Shaping a nanobody against the ribosomal silencing factor RsfS

A tryptophan sat on a strand at the heart of this site, with greasy helix residues on one side and acidic aspartates on the other. It belonged to our target, the ribosomal silencing factor RsfS from Deferribacterales. Every structure and every verdict on binding here came from computation, and none from experiment.

The target sequence was: MAEDTLLKDIVQFLDDKKAEHIEIYKIAEKSSLADYLVIATANSNTHANSLADFILHELKGKKIEPQGLDGYRVSKWICIDFGYILLNIMCEDERNYYNLESIWGGCTKIDASQFIEAPQKQN

The starting nanobody was: QVQLVESGGGSAQPGGSLRLSCAVSGSRFFPINLGWFRQAPGKQRELVARIDTSDDSTNYADSVKGRFTISRDNGWNTVYLQSNSLKPEDSAVYYCNVKALVIAEKERNDYWGQGTQVTVSS

Residues are numbered sequentially along each chain, not by an antibody scheme. At the outset, the binder's CDR1 loop reached both the aspartates and a hydrophobic patch around target Trp104. CDR2 lay against target Lys30, and CDR3 covered that strand tryptophan, target Trp77, together with nearby Tyr98. Each variant was made from the best design so far and compared with it.

The first variant was Arg28Thr + Leu101Ile + Ile103Met + Ala104Asn. In the binder, Arg28 had formed salt bridges with target Asp70 and Asp81, and Leu101 had rested on target Trp77 and Tyr98. Binder Ile103 had met target Asp70, Trp77 and Cys79, while Ala104 had grazed Asp70. Predicted affinity was far lower, and no reliable complex emerged. Losing the salt bridges may have hurt, but no swap could be singled out.

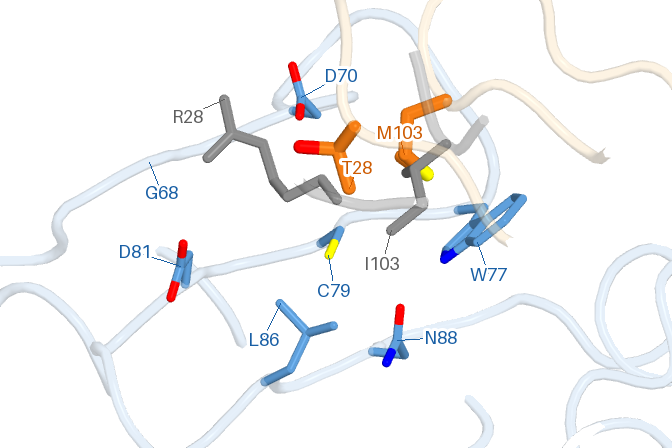
Ile103Met and Arg28Thr near target Asp70, Trp77 and Asp81, with old side chains gray, new ones orange and target residues blue. The close-ups each come from a single predicted structure, whose polar contacts are dashed; the text goes by what most predictions agree on, which may be fewer bonds.

Next came Leu101Ile + Ala104Tyr in CDR3, replacing the leucine on target Trp77 and Tyr98 and the alanine beside target Asp70. This variant was predicted to bind much more weakly and could not be placed with confidence. Isoleucine branches closer to the backbone than leucine, and tyrosine dwarfs alanine, so either might have spoiled the loop's fit.

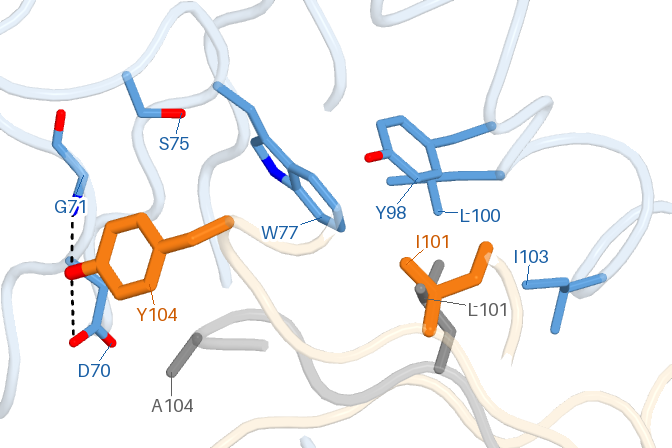
Leu101Ile and Ala104Tyr beside target Asp70, Trp77 and Tyr98.

Ile103Leu rearranged the binder side chain that lay against target Asp70, Trp77 and Cys79. The result was a poorer predicted binder. Leucine kept Trp77 and Cys79 but let go of Asp70, and binder Arg28 lost its salt bridge to target Asp81. A small change of shape apparently disturbed the neighboring charge pair.

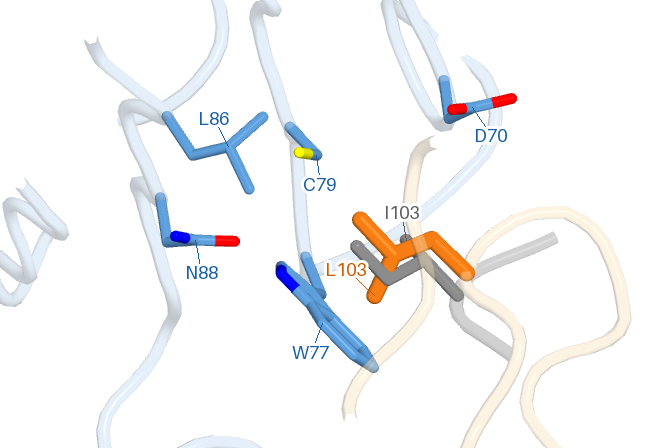
Ile103Leu with target Asp70, Trp77 and Cys79.

Ser27Tyr + Phe30His + Asp55Trp + Leu101Phe touched all three loops. Binder Ser27 and Asp55 had only brushed target Leu33 and Lys30, respectively, and Leu101 had lain on target Trp77 and Tyr98. Binder Phe30 had nestled among target Leu37, Trp77, Leu86, Leu100, Ile103 and Trp104. Together, the swaps were expected to reduce affinity sharply, and the binding geometry became uncertain. A polar histidine in such oily surroundings was one plausible cause.

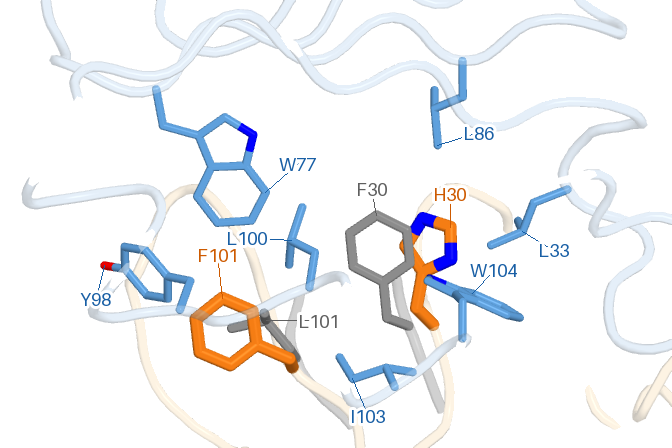
Phe30His and Leu101Phe, laid onto the earlier design's pose, among target Trp77, Tyr98 and Trp104.

Arg28Ile changed only the CDR1 residue that paired with target Asp70 and Asp81. Predicted affinity fell steeply, with no dependable placement of the nanobody. Isoleucine offers carboxylates neither charge nor hydrogen bonds, which suggested that this acidic spot needed a positive partner.

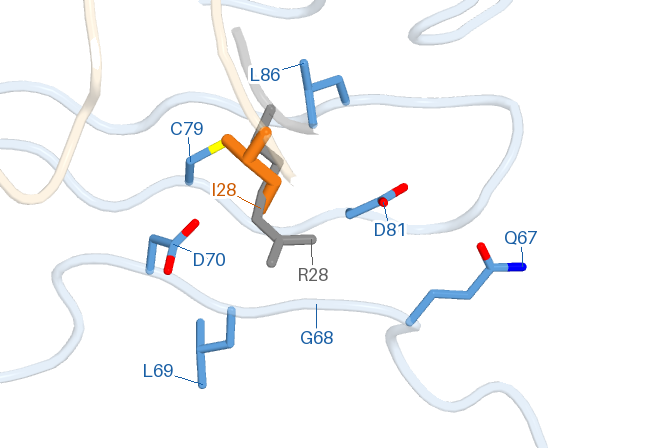
Arg28Ile facing target Asp70, Cys79 and Asp81.

In Phe30Trp + Ser54Tyr, the swaps fell on the binder's phenylalanine in the hydrophobic patch and on a CDR2 serine whose backbone hydrogen-bonded to target Lys30. This was a far poorer predicted binder, without a convincing bound structure. Tryptophan may have been too bulky for the patch, although the tyrosine could also have been responsible.

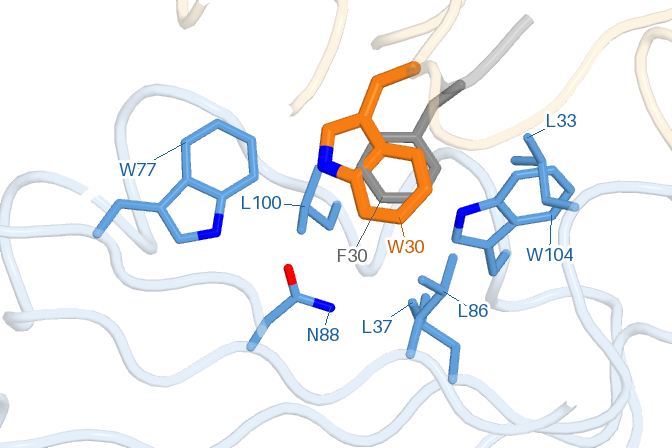
Phe30Trp among target Leu37, Trp77, Leu86 and Trp104.

Then came Phe30Tyr + Pro31Val + Leu101Thr + Ile103Val. Binder Phe30 had filled the patch, Pro31 had skimmed target Ile103 and Trp104, and both CDR3 residues had leaned on target Trp77. The variant was predicted to bind far more weakly, and its contacts could not be trusted. Adding hydroxyls at nonpolar contacts could have been costly, as could losing the stiffness of proline.

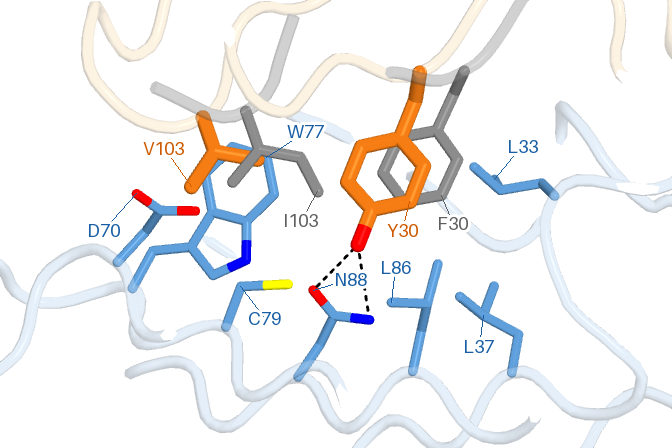
Phe30Tyr and Ile103Val with target Leu37, Trp77, Cys79 and Leu86.

Arg28Lys, again made from the starting design, put a different base where arginine had bridged target Asp70 and Asp81. Predicted affinity was higher, and this became the best design so far. Lysine kept the bridge to Asp81, gave up Asp70 and lay against target Leu33. Binder Phe30 took over from Phe29 in touching Leu33. Binder Lys106 gained contact with target Ser75 and a hydrogen bond to the backbone of Trp77, while binder Ile103 left that tryptophan. Unlike threonine or isoleucine, lysine preserved the charge, and its slimmer tip perhaps let the loops settle.

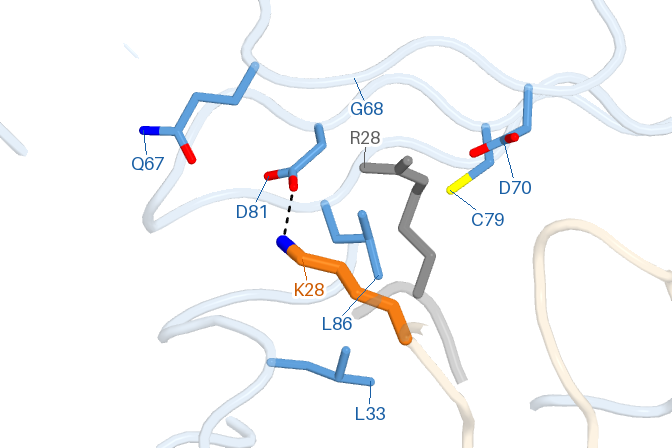
Arg28Lys near target Leu33, Asp70 and Asp81.

Onto that design went Phe30Met + Asp55Trp + Lys106Arg + Arg108Phe. Binder Phe30 had occupied the hydrophobic patch, and Asp55 had scarcely reached target Lys30. Binder Lys106 had lain along target Ser75, Trp77 and Tyr98, and Arg108 had hydrogen-bonded to the Tyr98 backbone. The combination was predicted to bind more tightly, and all four swaps were carried forward.

Met30 covered a smaller part of the patch, target Leu33, Leu100 and Trp104, while Trp55 lay over target Gly105 and Gly106, where the lack of side chains could suit a flat ring. Arg106 added a salt bridge to target Asp70 and a hydrogen bond to Ser75, and Phe108 met target Tyr98. Binder Thr53 and Ser54 also gained contacts. The benefit could not be assigned to any one swap.

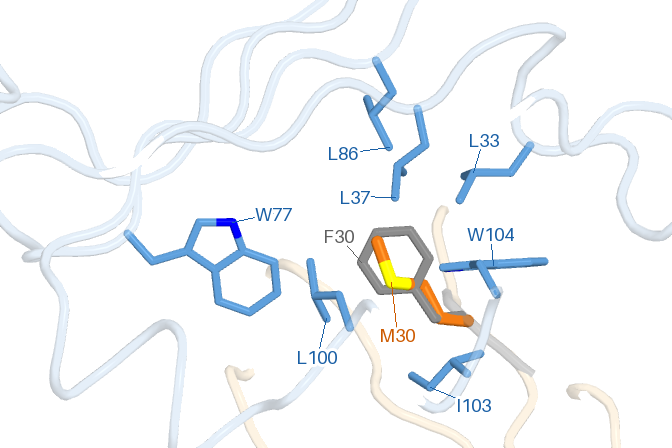
Phe30Met among target Leu33, Leu100, Ile103 and Trp104.

Ala104Ser + Phe108Trp altered the CDR3 alanine at the edge of target Asp70 and the new phenylalanine on target Tyr98. The pair was expected to reduce affinity and was dropped. Serine still hardly met Asp70, whereas tryptophan spanned target Tyr97 and Tyr98, and hydrogen bonds appeared elsewhere to target Ser32 and Leu33. These added contacts did not explain the decline.

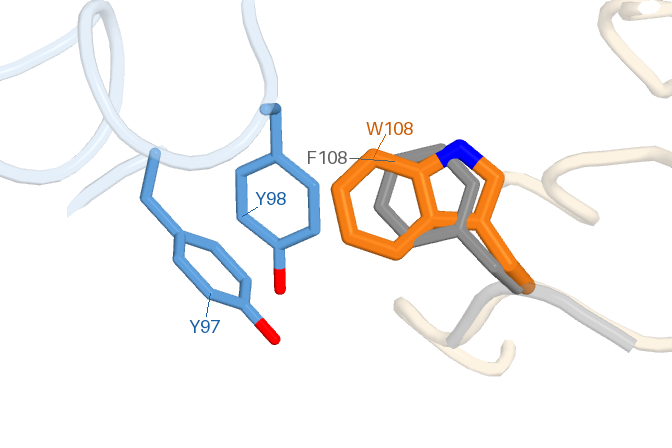
Phe108Trp beside target Tyr97 and Tyr98.

Lys28Pro + Ser54Gly replaced the binder lysine on target Leu33 and Asp81, and the serine whose backbone bonded to target Lys30 and Gly106. Predicted affinity was much lower, and no clear binding mode remained. Proline removed the positive charge, in keeping with the earlier neutral swaps there, and glycine may have loosened CDR2.

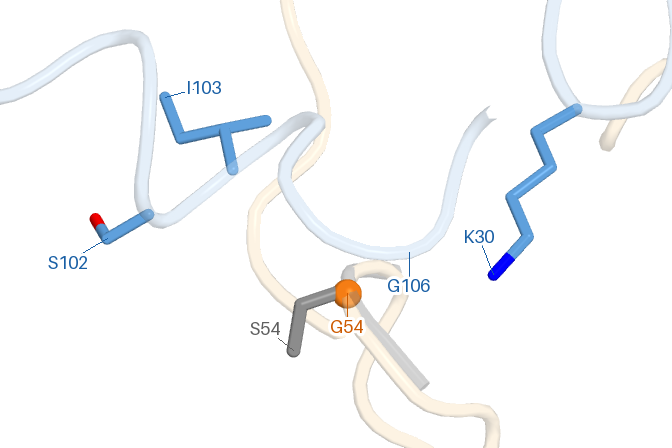
Ser54Gly near target Lys30, Ser102 and Gly106.

Asp52Glu + Thr53Asn lay within CDR2, where Asp52 had made no lasting contact. Binder Thr53 had touched target Ile103 and Trp104 and bonded through its backbone to Lys30. This was a better predicted binder, and both swaps joined the best design so far. Asn53 kept the backbone bond and the Trp104 contact, adding hydrogen bonds to target Lys30 and the backbone of target Ile103. Binder Ser54 traded its bond with target Gly106 for one with Ser102, Trp55 bonded to the target's Gly105 backbone, and framework Arg72 reached Lys30. Since Glu52 stayed unengaged, the asparagine's amide seemed the likelier contributor, though it was never tested alone.

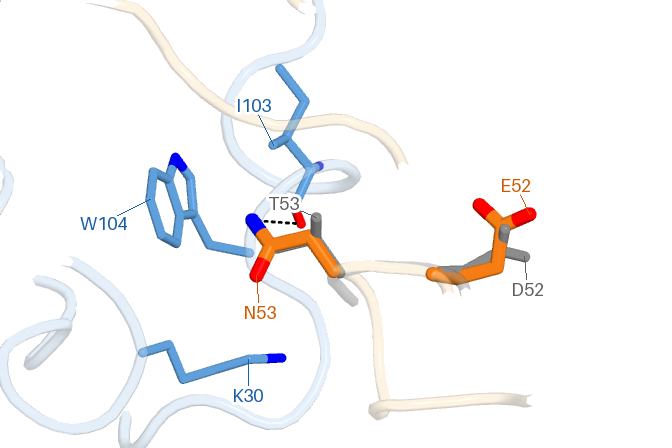
Thr53Asn and Asp52Glu with target Lys30, Ile103 and Trp104.

Pro31Tyr + Ile32Ser + Ser54Gly + Asp56Glu followed. Binder Pro31 and Ile32 had rested on target Trp104 and Ile103, respectively. Binder Ser54 had bonded to the target backbone at Ser102 and Ile103, and Asp56 had formed a salt bridge with target Lys30. The swaps were expected to reduce affinity greatly, and they yielded no credible complex. Lost hydrophobic contact or altered loop shapes might have accounted for that.

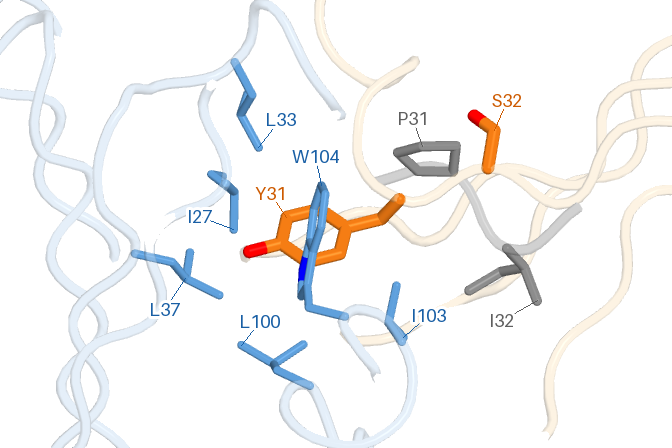
Pro31Tyr and Ile32Ser, laid onto the earlier design's pose, near target Ile103 and Trp104.

Phe108Gly removed the CDR3 ring that lay against target Tyr98. The nanobody was now predicted to bind much more weakly. Glycine held no stable contact, binder Arg106 lost its hydrogen bond to target Ser75, and binder Arg72 came away from target Lys30. The ring probably supplied useful packing, and glycine's flexibility may also have unsettled the loop.

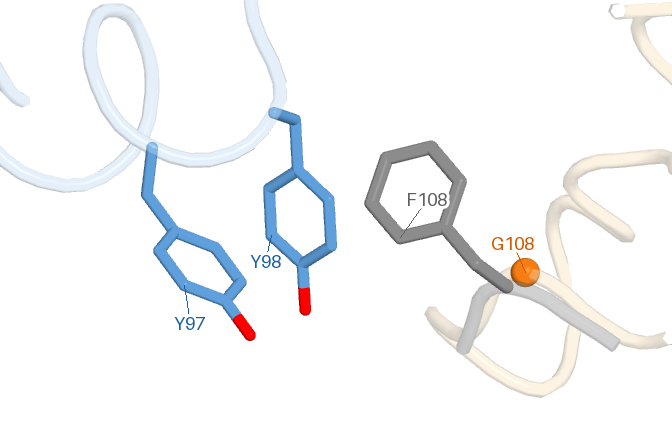
Phe108Gly opposite target Tyr97 and Tyr98.

Ala104Ser + Phe108Trp then returned, this time alongside Glu52 and Asn53. As before, the binder's alanine had grazed target Asp70 and its phenylalanine had touched target Tyr98. Predicted affinity was again lower. Tryptophan reached target Tyr97 as well as Tyr98, and serine stayed at the margin, so the contacts once more offered no explanation.

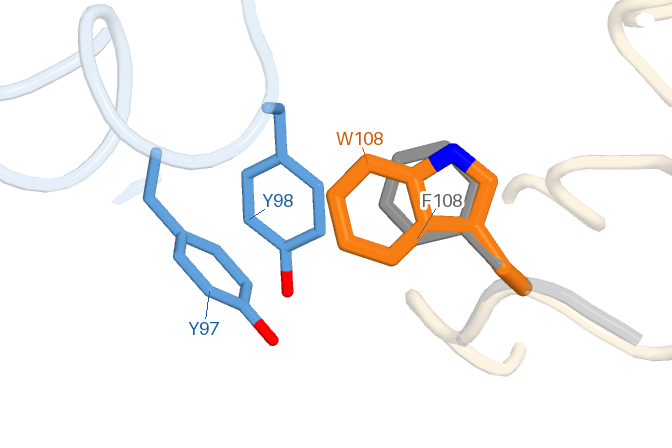
Phe108Trp with target Tyr97 and Tyr98.

Leu101Lys exchanged the CDR3 leucine lying on target Trp77 and Tyr98 for a longer, basic residue. It gave a far poorer predicted binder whose position on the target was uncertain. Burying a charge against those rings probably cost more in lost hydration than it returned.

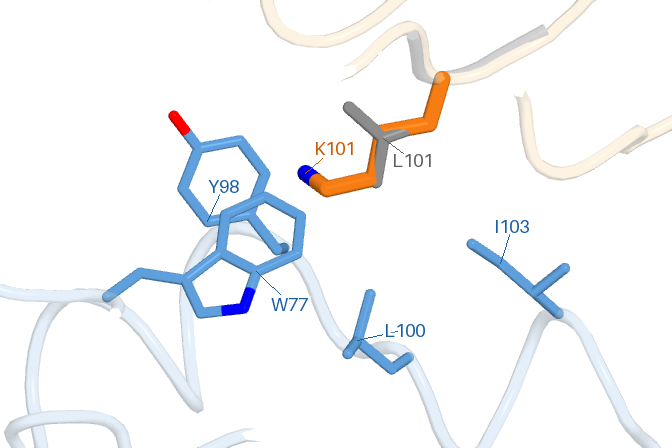
Leu101Lys, laid onto the earlier design's pose, beside target Trp77 and Tyr98.

The best design overall therefore carried Arg28Lys + Phe30Met + Asp52Glu + Thr53Asn + Asp55Trp + Lys106Arg + Arg108Phe. It was predicted to bind far more tightly than the starting nanobody, with a confidently modelled interface.

Its sequence was: QVQLVESGGGSAQPGGSLRLSCAVSGSKFMPINLGWFRQAPGKQRELVARIENSWDSTNYADSVKGRFTISRDNGWNTVYLQSNSLKPEDSAVYYCNVKALVIAEREFNDYWGQGTQVTVSS

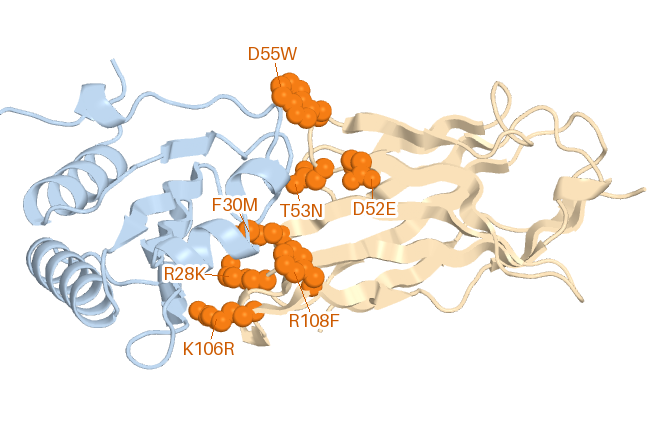
The whole final complex, with the target pale blue, the binder pale orange and side chains that differ from the start as orange spheres.

So what did this target want? The predictions favored a positive charge at binder position 28, facing target Asp81, with lysine ahead of arginine. In CDR3 they favored leucine at 101 on target Trp77 and Tyr98, isoleucine over leucine at 103 near target Cys79, and phenylalanine at 108 on Tyr98. Single swaps supported each of these choices.

Other preferences emerged only in combination: a flexible, nonpolar methionine at binder position 30 in the hydrophobic patch, a hydrogen-bonding asparagine at 53 by target Lys30, a flat tryptophan at 55 over target Gly105 and Gly106, and an arginine at 106 reaching target Asp70, Ser75 and Trp77.

The predictions argued against a neutral residue at binder position 28, lysine at 101 and glycine at 108. Less directly, they disfavored polar or larger rings at 30, replacing the proline at 31, glycine at 54, and serine at 104 paired with tryptophan at 108, a pair that touched more of the target yet had lower predicted affinity.